Target, small nuclear ribonucleoprotein E: MSSKVQKIMVQPINLIFRYLQNKSRVQIWLFDKTDLRIEGQIIGFDEFMNLVLESAEEVDVKNNTRVKVGRLLLKGDNITLIQGVEQ

Starting binder, a 121-residue nanobody: EVQLVESGGGTVQPGGSLRLSCEVSGTIFPIMMMGWDRQAPGKQRELVATITRSGLPFYADSVKGRFAISRDKDKNTVYLEMNNLKPEDTAVYYCDVRELDGPTQRLYDSWGQGTQVTVSS

In silico complex, binder last:
Amino acid sequence: MSSKVQKIMVQPINLIFRYLQNKSRVQIWLFDKTDLRIEGQIIGFDEFMNLVLESAEEVDVKNNTRVKVGRLLLKGDNITLIQGVEQ
Amino acid sequence: EVQLVESGGGTVQPGGSLRLSCEVSGTIFPIMMMGWDRQAPGKQRELVATITRSGLPFYADSVKGRFAISRDKDKNTVYLEMNNLKPEDTAVYYCDVRELDGPTQRLYDSWGQGTQVTVSS
Repeated sequence: MSSKVQKIMVQPINLIFRYLQNKSRVQIWLFDKTDLRIEGQIIGFDEFMNLVLESAEEVDVKNNTRVKVGRLLLKGDNITLIQGVEQ
Repeated sequence: EVQLVESGGGTVQPGGSLRLSCEVSGTIFPIMMMGWDRQAPGKQRELVATITRSGLPFYADSVKGRFAISRDKDKNTVYLEMNNLKPEDTAVYYCDVRELDGPTQRLYDSWGQGTQVTVSS
């Protein structure tokens, strides 16, 4: 039996939960800073998609450099895209 | 000192139900998330369910539709209603709480000693 009524688009917060559950490292694209991304492991979140990241790095895409920042609270309203990182 | 007091575990037959409770006290910082993990013999600890401060619940796929997490806002108590229990649900269940110190951006994870749930005929 298909569950077509439940095939609505996955809410972003459910994806965040999956990353937390699987202890996945993610790369996060920022709304106002297209040359900067944040990479880290999600260890906490709230209903507003504010995220706590562990072992986080700032990734400068234009200059291809990384700066380790450790633990980071990232406000949800700055997030454009969250993508799993293979490794 | 953060203290988590778990209760409600026990032995039930397949298809049975249990209700776990966890009373949390002594928190220093605002609670970001509360939830339940479990660890079965020979397996790694896995997240079962979590609930945000405002009451938004999330579940592992293996328990979705059978388990329900809820919280009592007045007492910092979190519950796990477990229905249609299966042998694979046998595990020690741990209550956890995650506190966020906003100014330092530090997350503090605390958990209890666990309560045994056994599903066998």

The site on the target comprised a helical face (Ile13, Asn14, Phe17, Arg18, Leu20, Gln21), a strand surface (Ile43, Gly44, Phe45, Asp46, Asn50, Val52, Leu72, Leu73) and the loop residues Glu47, Phe48 and Arg71. All structures were computer models, and all effects on binding were predicted from them rather than measured. Each step made one mutation in the parent, the best design up to that point. Residues are numbered sequentially along each chain, not by an antibody scheme.

## Step 1: Met33 to Phe

Binder Met33, in CDR1, lay against target Leu20, Gly44 and Phe45. With Phe in its place, the design was predicted to be a far poorer binder than the parent and was dropped. The variant could not be placed reliably on the target. A rigid ring may not fit where the flexible methionine did.

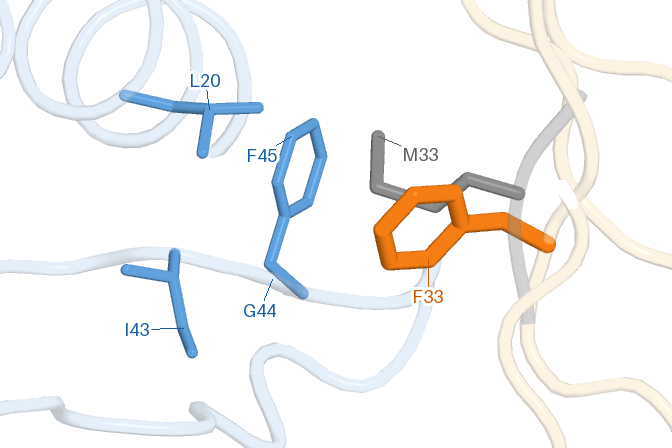
Met33 to Phe, with the old side chain in gray, the new one in orange, and target Leu20, Ile43, Gly44 and Phe45 in blue. The close-ups each come from a single predicted structure, whose polar contacts are dashed; the discussion ignores those that don't recur across predictions.

## Step 2: Met32 to Tyr

The neighboring binder Met32 covered target Gly44, Phe45, Asp46 and Val52. Its mutation to Tyr read as a large loss in predicted affinity, so Met was retained. No dependable binding mode emerged, perhaps because the strand surface left too little room for a broad phenol ring.

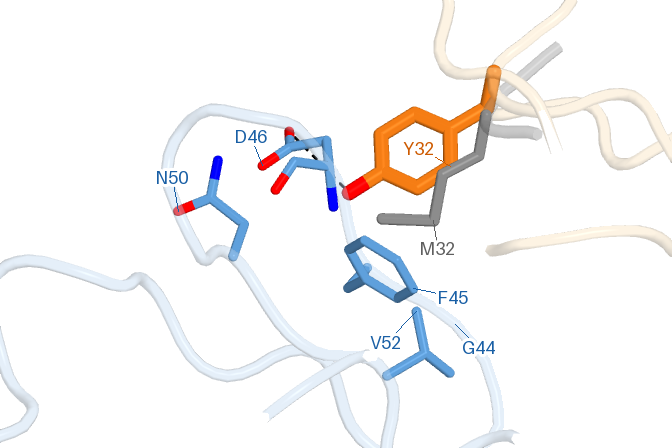
Met32 to Tyr, with target Gly44, Phe45, Asp46, Asn50 and Val52.

## Step 3: Arg98 to Tyr

Binder Arg98, in CDR3, hydrogen-bonded to the backbone of target Ile43. Under mutation to Tyr, computed affinity moved sharply downward, and the parent stood. The geometry of the new complex was uncertain. Tyrosine probably could not reproduce the reach and hydrogen bonding of arginine.

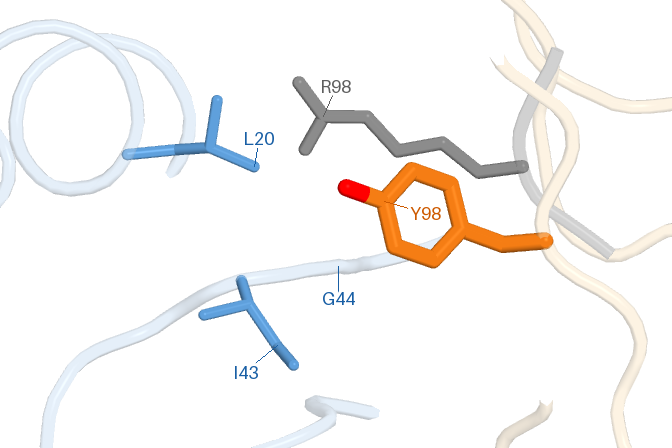
Arg98 to Tyr, with target Leu20, Ile43 and Gly44.

## Step 4: Ser54 to Tyr

Binder Ser54, in CDR2, touched target Glu47 and formed a hydrogen bond with it. With Tyr there, predicted binding was much worsened, and the mutation was discarded. The modelling settled on no clear pose. A stiff, uncharged ring may be a poor match for this acidic stretch of the target.

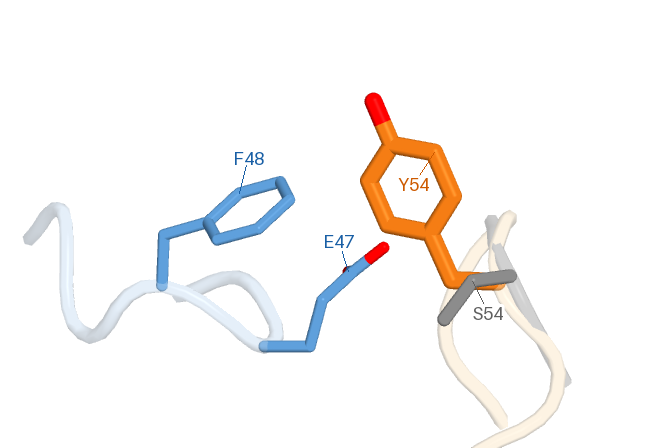
Ser54 to Tyr, with the variant laid onto the earlier design's pose beside target Glu47 and Phe48.

## Step 5: Ser54 to Lys

The same binder serine, still paired with target Glu47, was changed to Lys. The variant was predicted to be a better binder than the parent and replaced it. Lys54 made a backbone hydrogen bond with target Glu47 and rested on both Glu47 and Phe48, while binder Leu56 also came against Glu47. The long, flexible chain probably added packing, and its charge may have suited the acidic surroundings, although no salt bridge was seen.

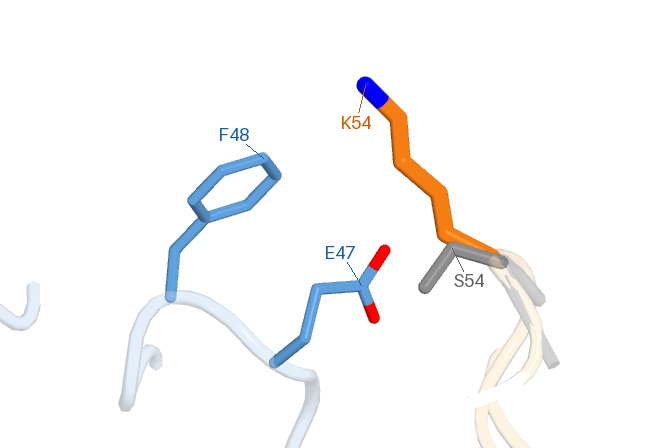
Ser54 to Lys, with target Glu47 and Phe48.

## Step 6: Phe58 to Leu

Binder Phe58, in CDR2, sat among target Ile13, Asn14, Phe17 and Phe45. Mutation to Leu gave an expected loss in affinity and was not kept. Leucine reached the same residues. Elsewhere, binder Leu47 gained a backbone hydrogen bond with target Gln21 and binder Leu56 met target Ile13, but binder Tyr59 lost its backbone hydrogen bond with target Arg18. The phenyl ring probably filled this aromatic patch better than leucine could.

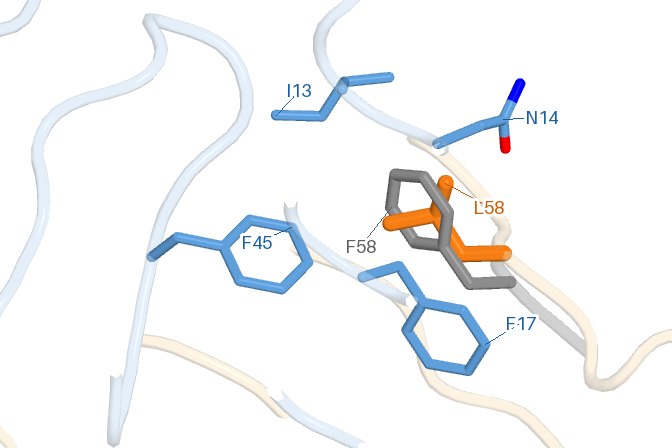
Phe58 to Leu, with target Ile13, Asn14, Phe17 and Phe45.

## Step 7: Asp109 to His

Binder Asp109, in CDR3, had no persistent contact with the target. Under mutation to His, modelled affinity moved upward, and the change was carried forward. His109 made no lasting contact either, so the contacts did not explain the gain. An effect on loop shape or overall charge was possible.

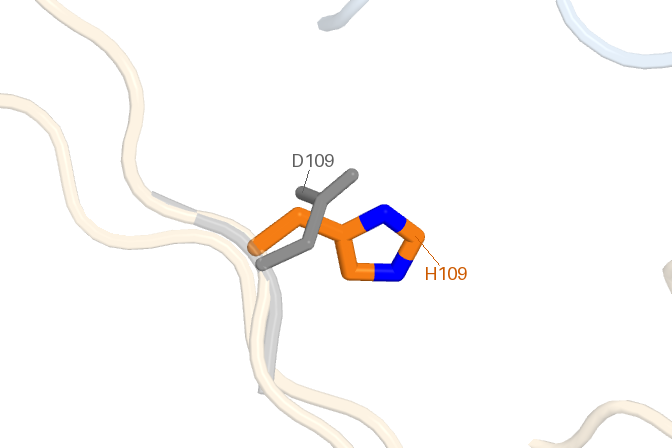
Asp109 to His, with no target residue near enough to be drawn.

## Step 8: Gly102 to Arg

Binder Gly102, another CDR3 residue without a regular partner on the target, was changed to Arg. Predicted binding improved, and this variant became the parent. Arg102 formed a salt bridge with target Asp46 and lay along Leu73, while binder Leu47 gained contact with target Leu20. A long cationic side chain plausibly took advantage of a surface that glycine could not reach.

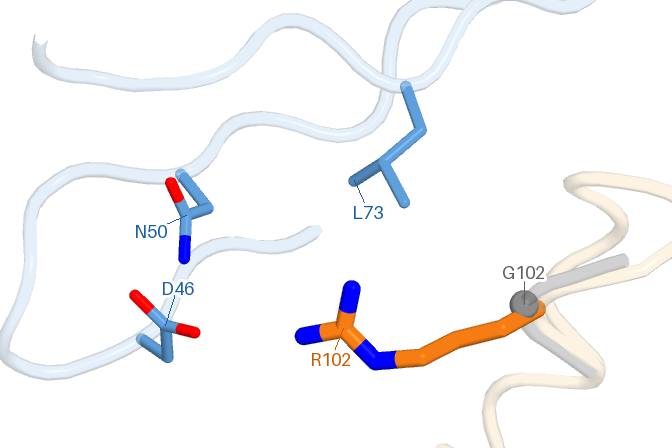
Gly102 to Arg, with target Asp46, Asn50 and Leu73.

## Step 9: Phe58 to Gly

In this parent, binder Phe58 contacted target Ile13, Phe17 and Phe45. The Gly variant was expected to be a far poorer binder and was set aside. Gly58 only grazed target Phe17. Binder Thr52 gained packing against target Phe45 and Glu47, as did binder Leu56 against target Ile13, but these additions apparently could not replace the buried ring.

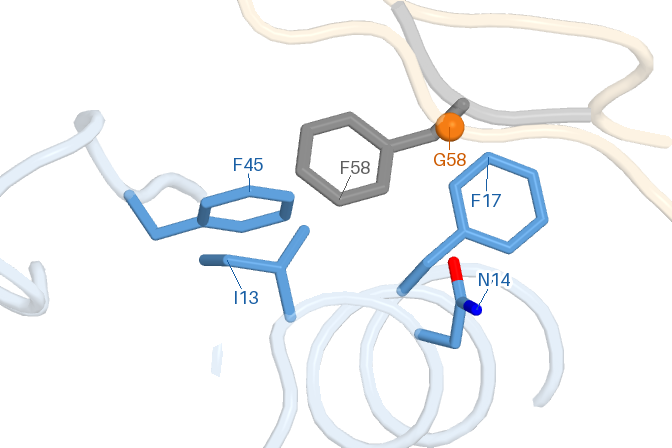
Phe58 to Gly, with target Ile13, Asn14, Phe17 and Phe45.

## Step 10: Arg98 to Met

Binder Arg98 now leaned on target Leu20 as well as bonding to the Ile43 backbone. Mutation to Met brought a large loss in computed affinity, so Arg stayed. Met98 touched target Ile43 without the hydrogen bond. Binder Met33 and Leu47 both lost contact with target Leu20, and Leu47 lost a backbone hydrogen bond with target Gln21. Together with the Tyr result, this suggested that bulk could not substitute for a well-placed guanidinium group.

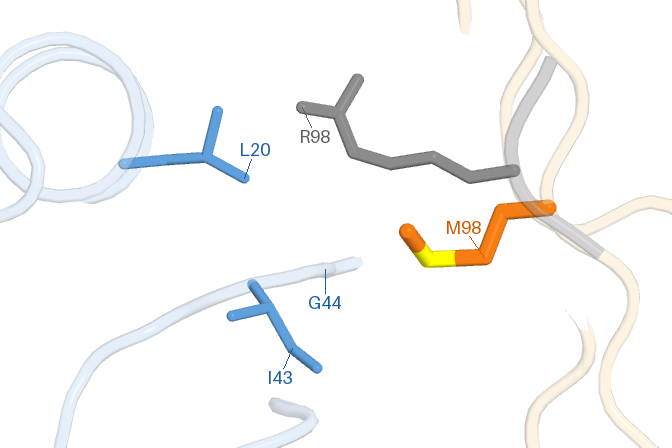
Arg98 to Met, with target Leu20, Ile43 and Gly44.

## Step 11: Leu107 to Val

Binder Leu107, in CDR3, rested on target Ile43 and Val52. When it was shortened to Val, predicted affinity moved downward, and the parent was retained. Valine kept both partners, but binder Met32 lost contact with target Asp46, and binder Leu100 with target Leu73. The shorter, beta-branched residue may have held its own contacts at the expense of nearby packing.

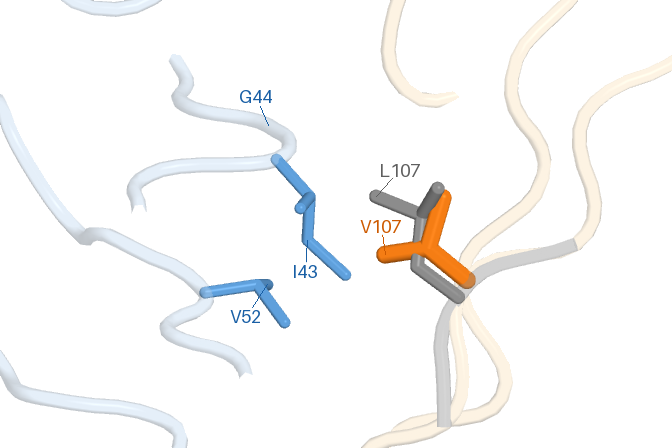
Leu107 to Val, with target Ile43, Gly44 and Val52.

## Step 12: Lys54 to Arg

Binder Lys54, which lay against target Glu47 in this parent, was changed to Arg. Modelled binding held about steady, and Lys was kept. Arg54 contacted target Glu47 and Phe48 and formed a salt bridge with Glu47. The bridge brought no evident advantage, suggesting that either long, flexible cation served here.

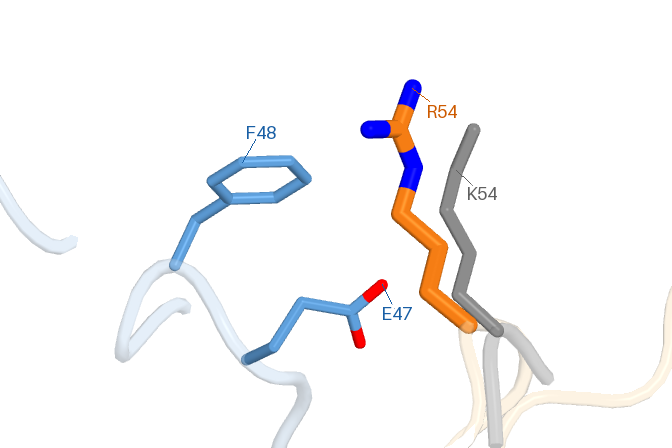
Lys54 to Arg, with target Glu47 and Phe48.

## Step 13: Met33 to Ala

Binder Met33, still against target Leu20, Gly44 and Phe45, was cut back to Ala. The result was predicted to bind far more weakly than the parent and was rejected. Ala33 kept no stable contact with the target. Since Phe had also fared badly, the position seemed to need both length and flexibility.

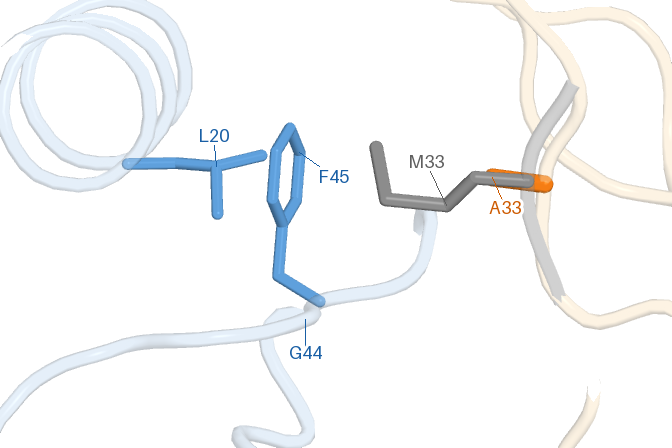
Met33 to Ala, with target Leu20, Gly44 and Phe45.

## Step 14: Arg102 to Lys

Binder Arg102 formed a salt bridge with target Asp46 and touched Leu73. Mutation to Lys made no real difference to expected affinity, and Arg remained. Lys102 lacked the bridge and merely brushed target Leu73. The earlier gain over glycine therefore probably did not depend on that bridge, and may have come from positive charge or altered loop flexibility.

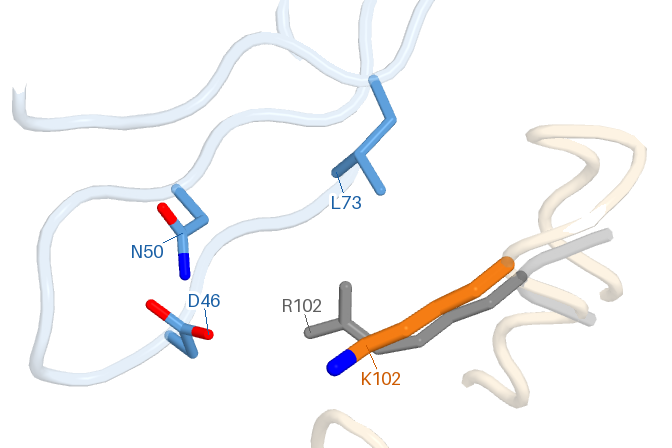
Arg102 to Lys, with target Asp46, Asn50 and Leu73.

## Step 15: Leu107 to Lys

Binder Leu107, seated on target Ile43 and Val52, was changed to Lys. Computed affinity fell, and the mutation was dropped. Lys107 only skimmed target Arg71, while binder Tyr108 took over the vacated patch. Binder Leu100 lost contact with target Val52, and binder Leu47 lost its packing and backbone hydrogen bond with target Gln21. A charged group was probably ill suited to the nonpolar patch and displaced the loop.

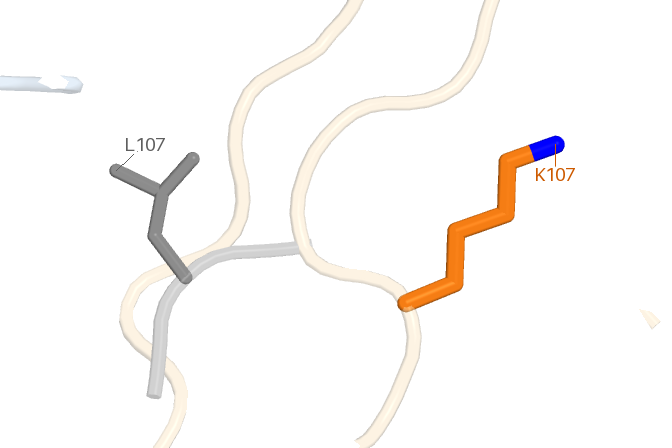
Leu107 to Lys, with the old binder laid onto the new pose and no target residue close enough to be drawn.

## Step 16: Thr104 to Ile

Binder Thr104, in CDR3, made only glancing contact with target Arg71. With Ile there, predicted binding improved, and the variant became the parent. Ile104 touched Arg71 just as lightly. Binder Lys54 regained its backbone hydrogen bond with target Glu47, whereas binder Met33 and Leu47 lost contact with target Leu20, and Leu47 lost its backbone hydrogen bond with target Gln21. These mixed changes gave no clear explanation for the gain.

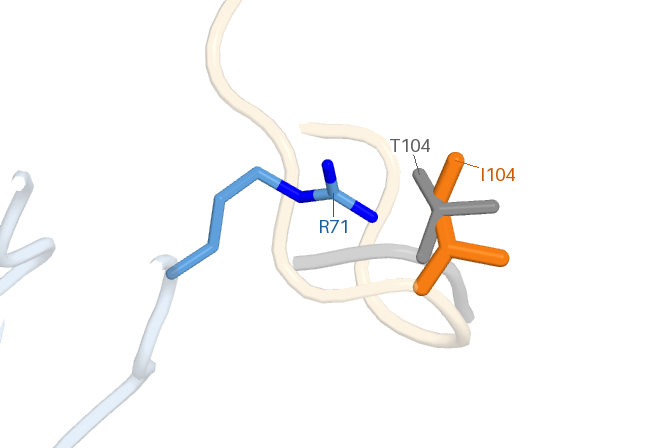
Thr104 to Ile, with target Arg71.

## Step 17: Thr50 to Ile

Binder Thr50, in CDR2, abutted target Phe17. The Ile variant was predicted to bind about on par with the parent and was not adopted. Ile50 reached target Phe45 as well as Phe17. Either beta-branched residue appeared to fit, with little to gain from the added nonpolar contact.

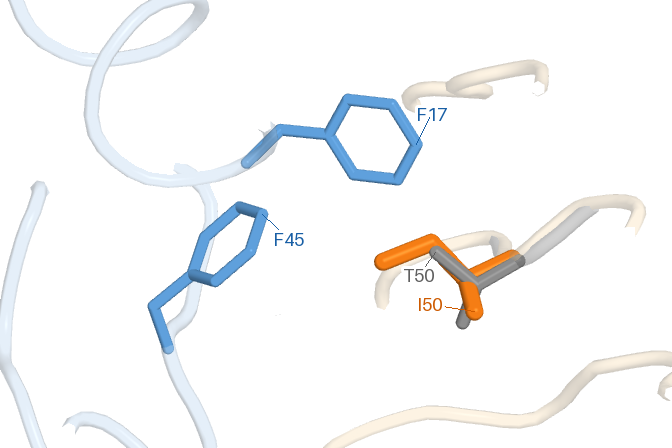
Thr50 to Ile, with target Phe17 and Phe45.

## Step 18: Phe58 to Asp

Binder Phe58, nestled against target Ile13, Phe17 and Phe45, was changed to Asp. The prediction was a large loss in affinity, and Phe was retained. No trustworthy arrangement of the complex was found. Burying a short, charged side chain in this hydrophobic patch would probably be costly.

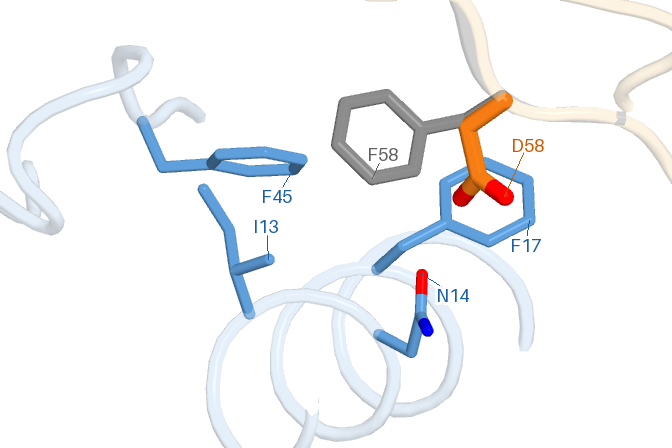
Phe58 to Asp, with the variant laid onto the earlier design's pose beside target Ile13, Asn14, Phe17 and Phe45.

## Final design and target preferences

The best design carried Ser54 to Lys, Gly102 to Arg, Thr104 to Ile and Asp109 to His. It was predicted to bind far better than the starting nanobody, and its interface was modelled with confidence.

Final sequence: EVQLVESGGGTVQPGGSLRLSCEVSGTIFPIMMMGWDRQAPGKQRELVATITRKGLPFYADSVKGRFAISRDKDKNTVYLEMNNLKPEDTAVYYCDVRELDRPIQRLYHSWGQGTQVTVSS

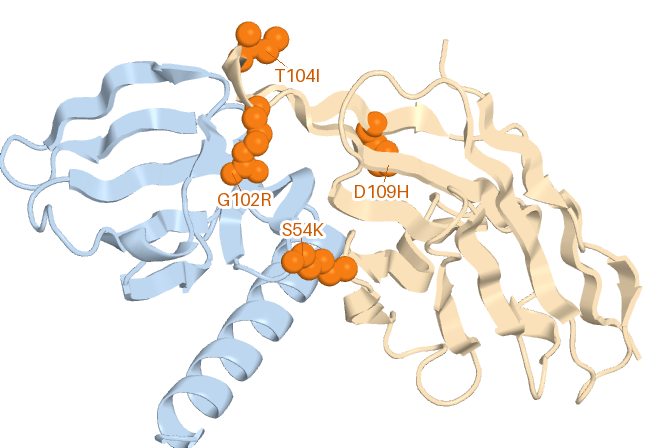
The whole final complex, with the target in pale blue, the binder in pale orange and the side chains that differ from the start as orange spheres.

The predictions favored a closely fitted hydrophobic core. Binder position 58 did best with an aromatic ring against target Ile13, Phe17 and Phe45, positions 32 and 33 with flexible methionines over target Gly44 and Phe45, and position 107 with leucine on target Ile43 and Val52. Beside this core, position 98 favored arginine, hydrogen-bonded to the target Ile43 backbone. Other contacts persisted but were not tested by mutation, including binder Asp61 with target Arg18 and binder Leu100 and Gln105 with target Leu73.

The predicted gains all arose outside the core. Lys or Arg was favored at binder position 54, beside target Glu47, and at position 102, near target Asp46 and Leu73. Neither seemed to require a salt bridge, and Arg102 had none in the final model. Binder Ile104 and His109 were also favored, for reasons the contacts did not reveal, and position 50 accepted Thr or Ile. The changes predicted to weaken binding, and so best avoided, were aromatic rings at binder positions 32, 33, 54 and 98, smaller side chains at 33, 58 and 107, loss of the hydrogen bond at 98, and charged residues on the nonpolar patches facing 58 and 107.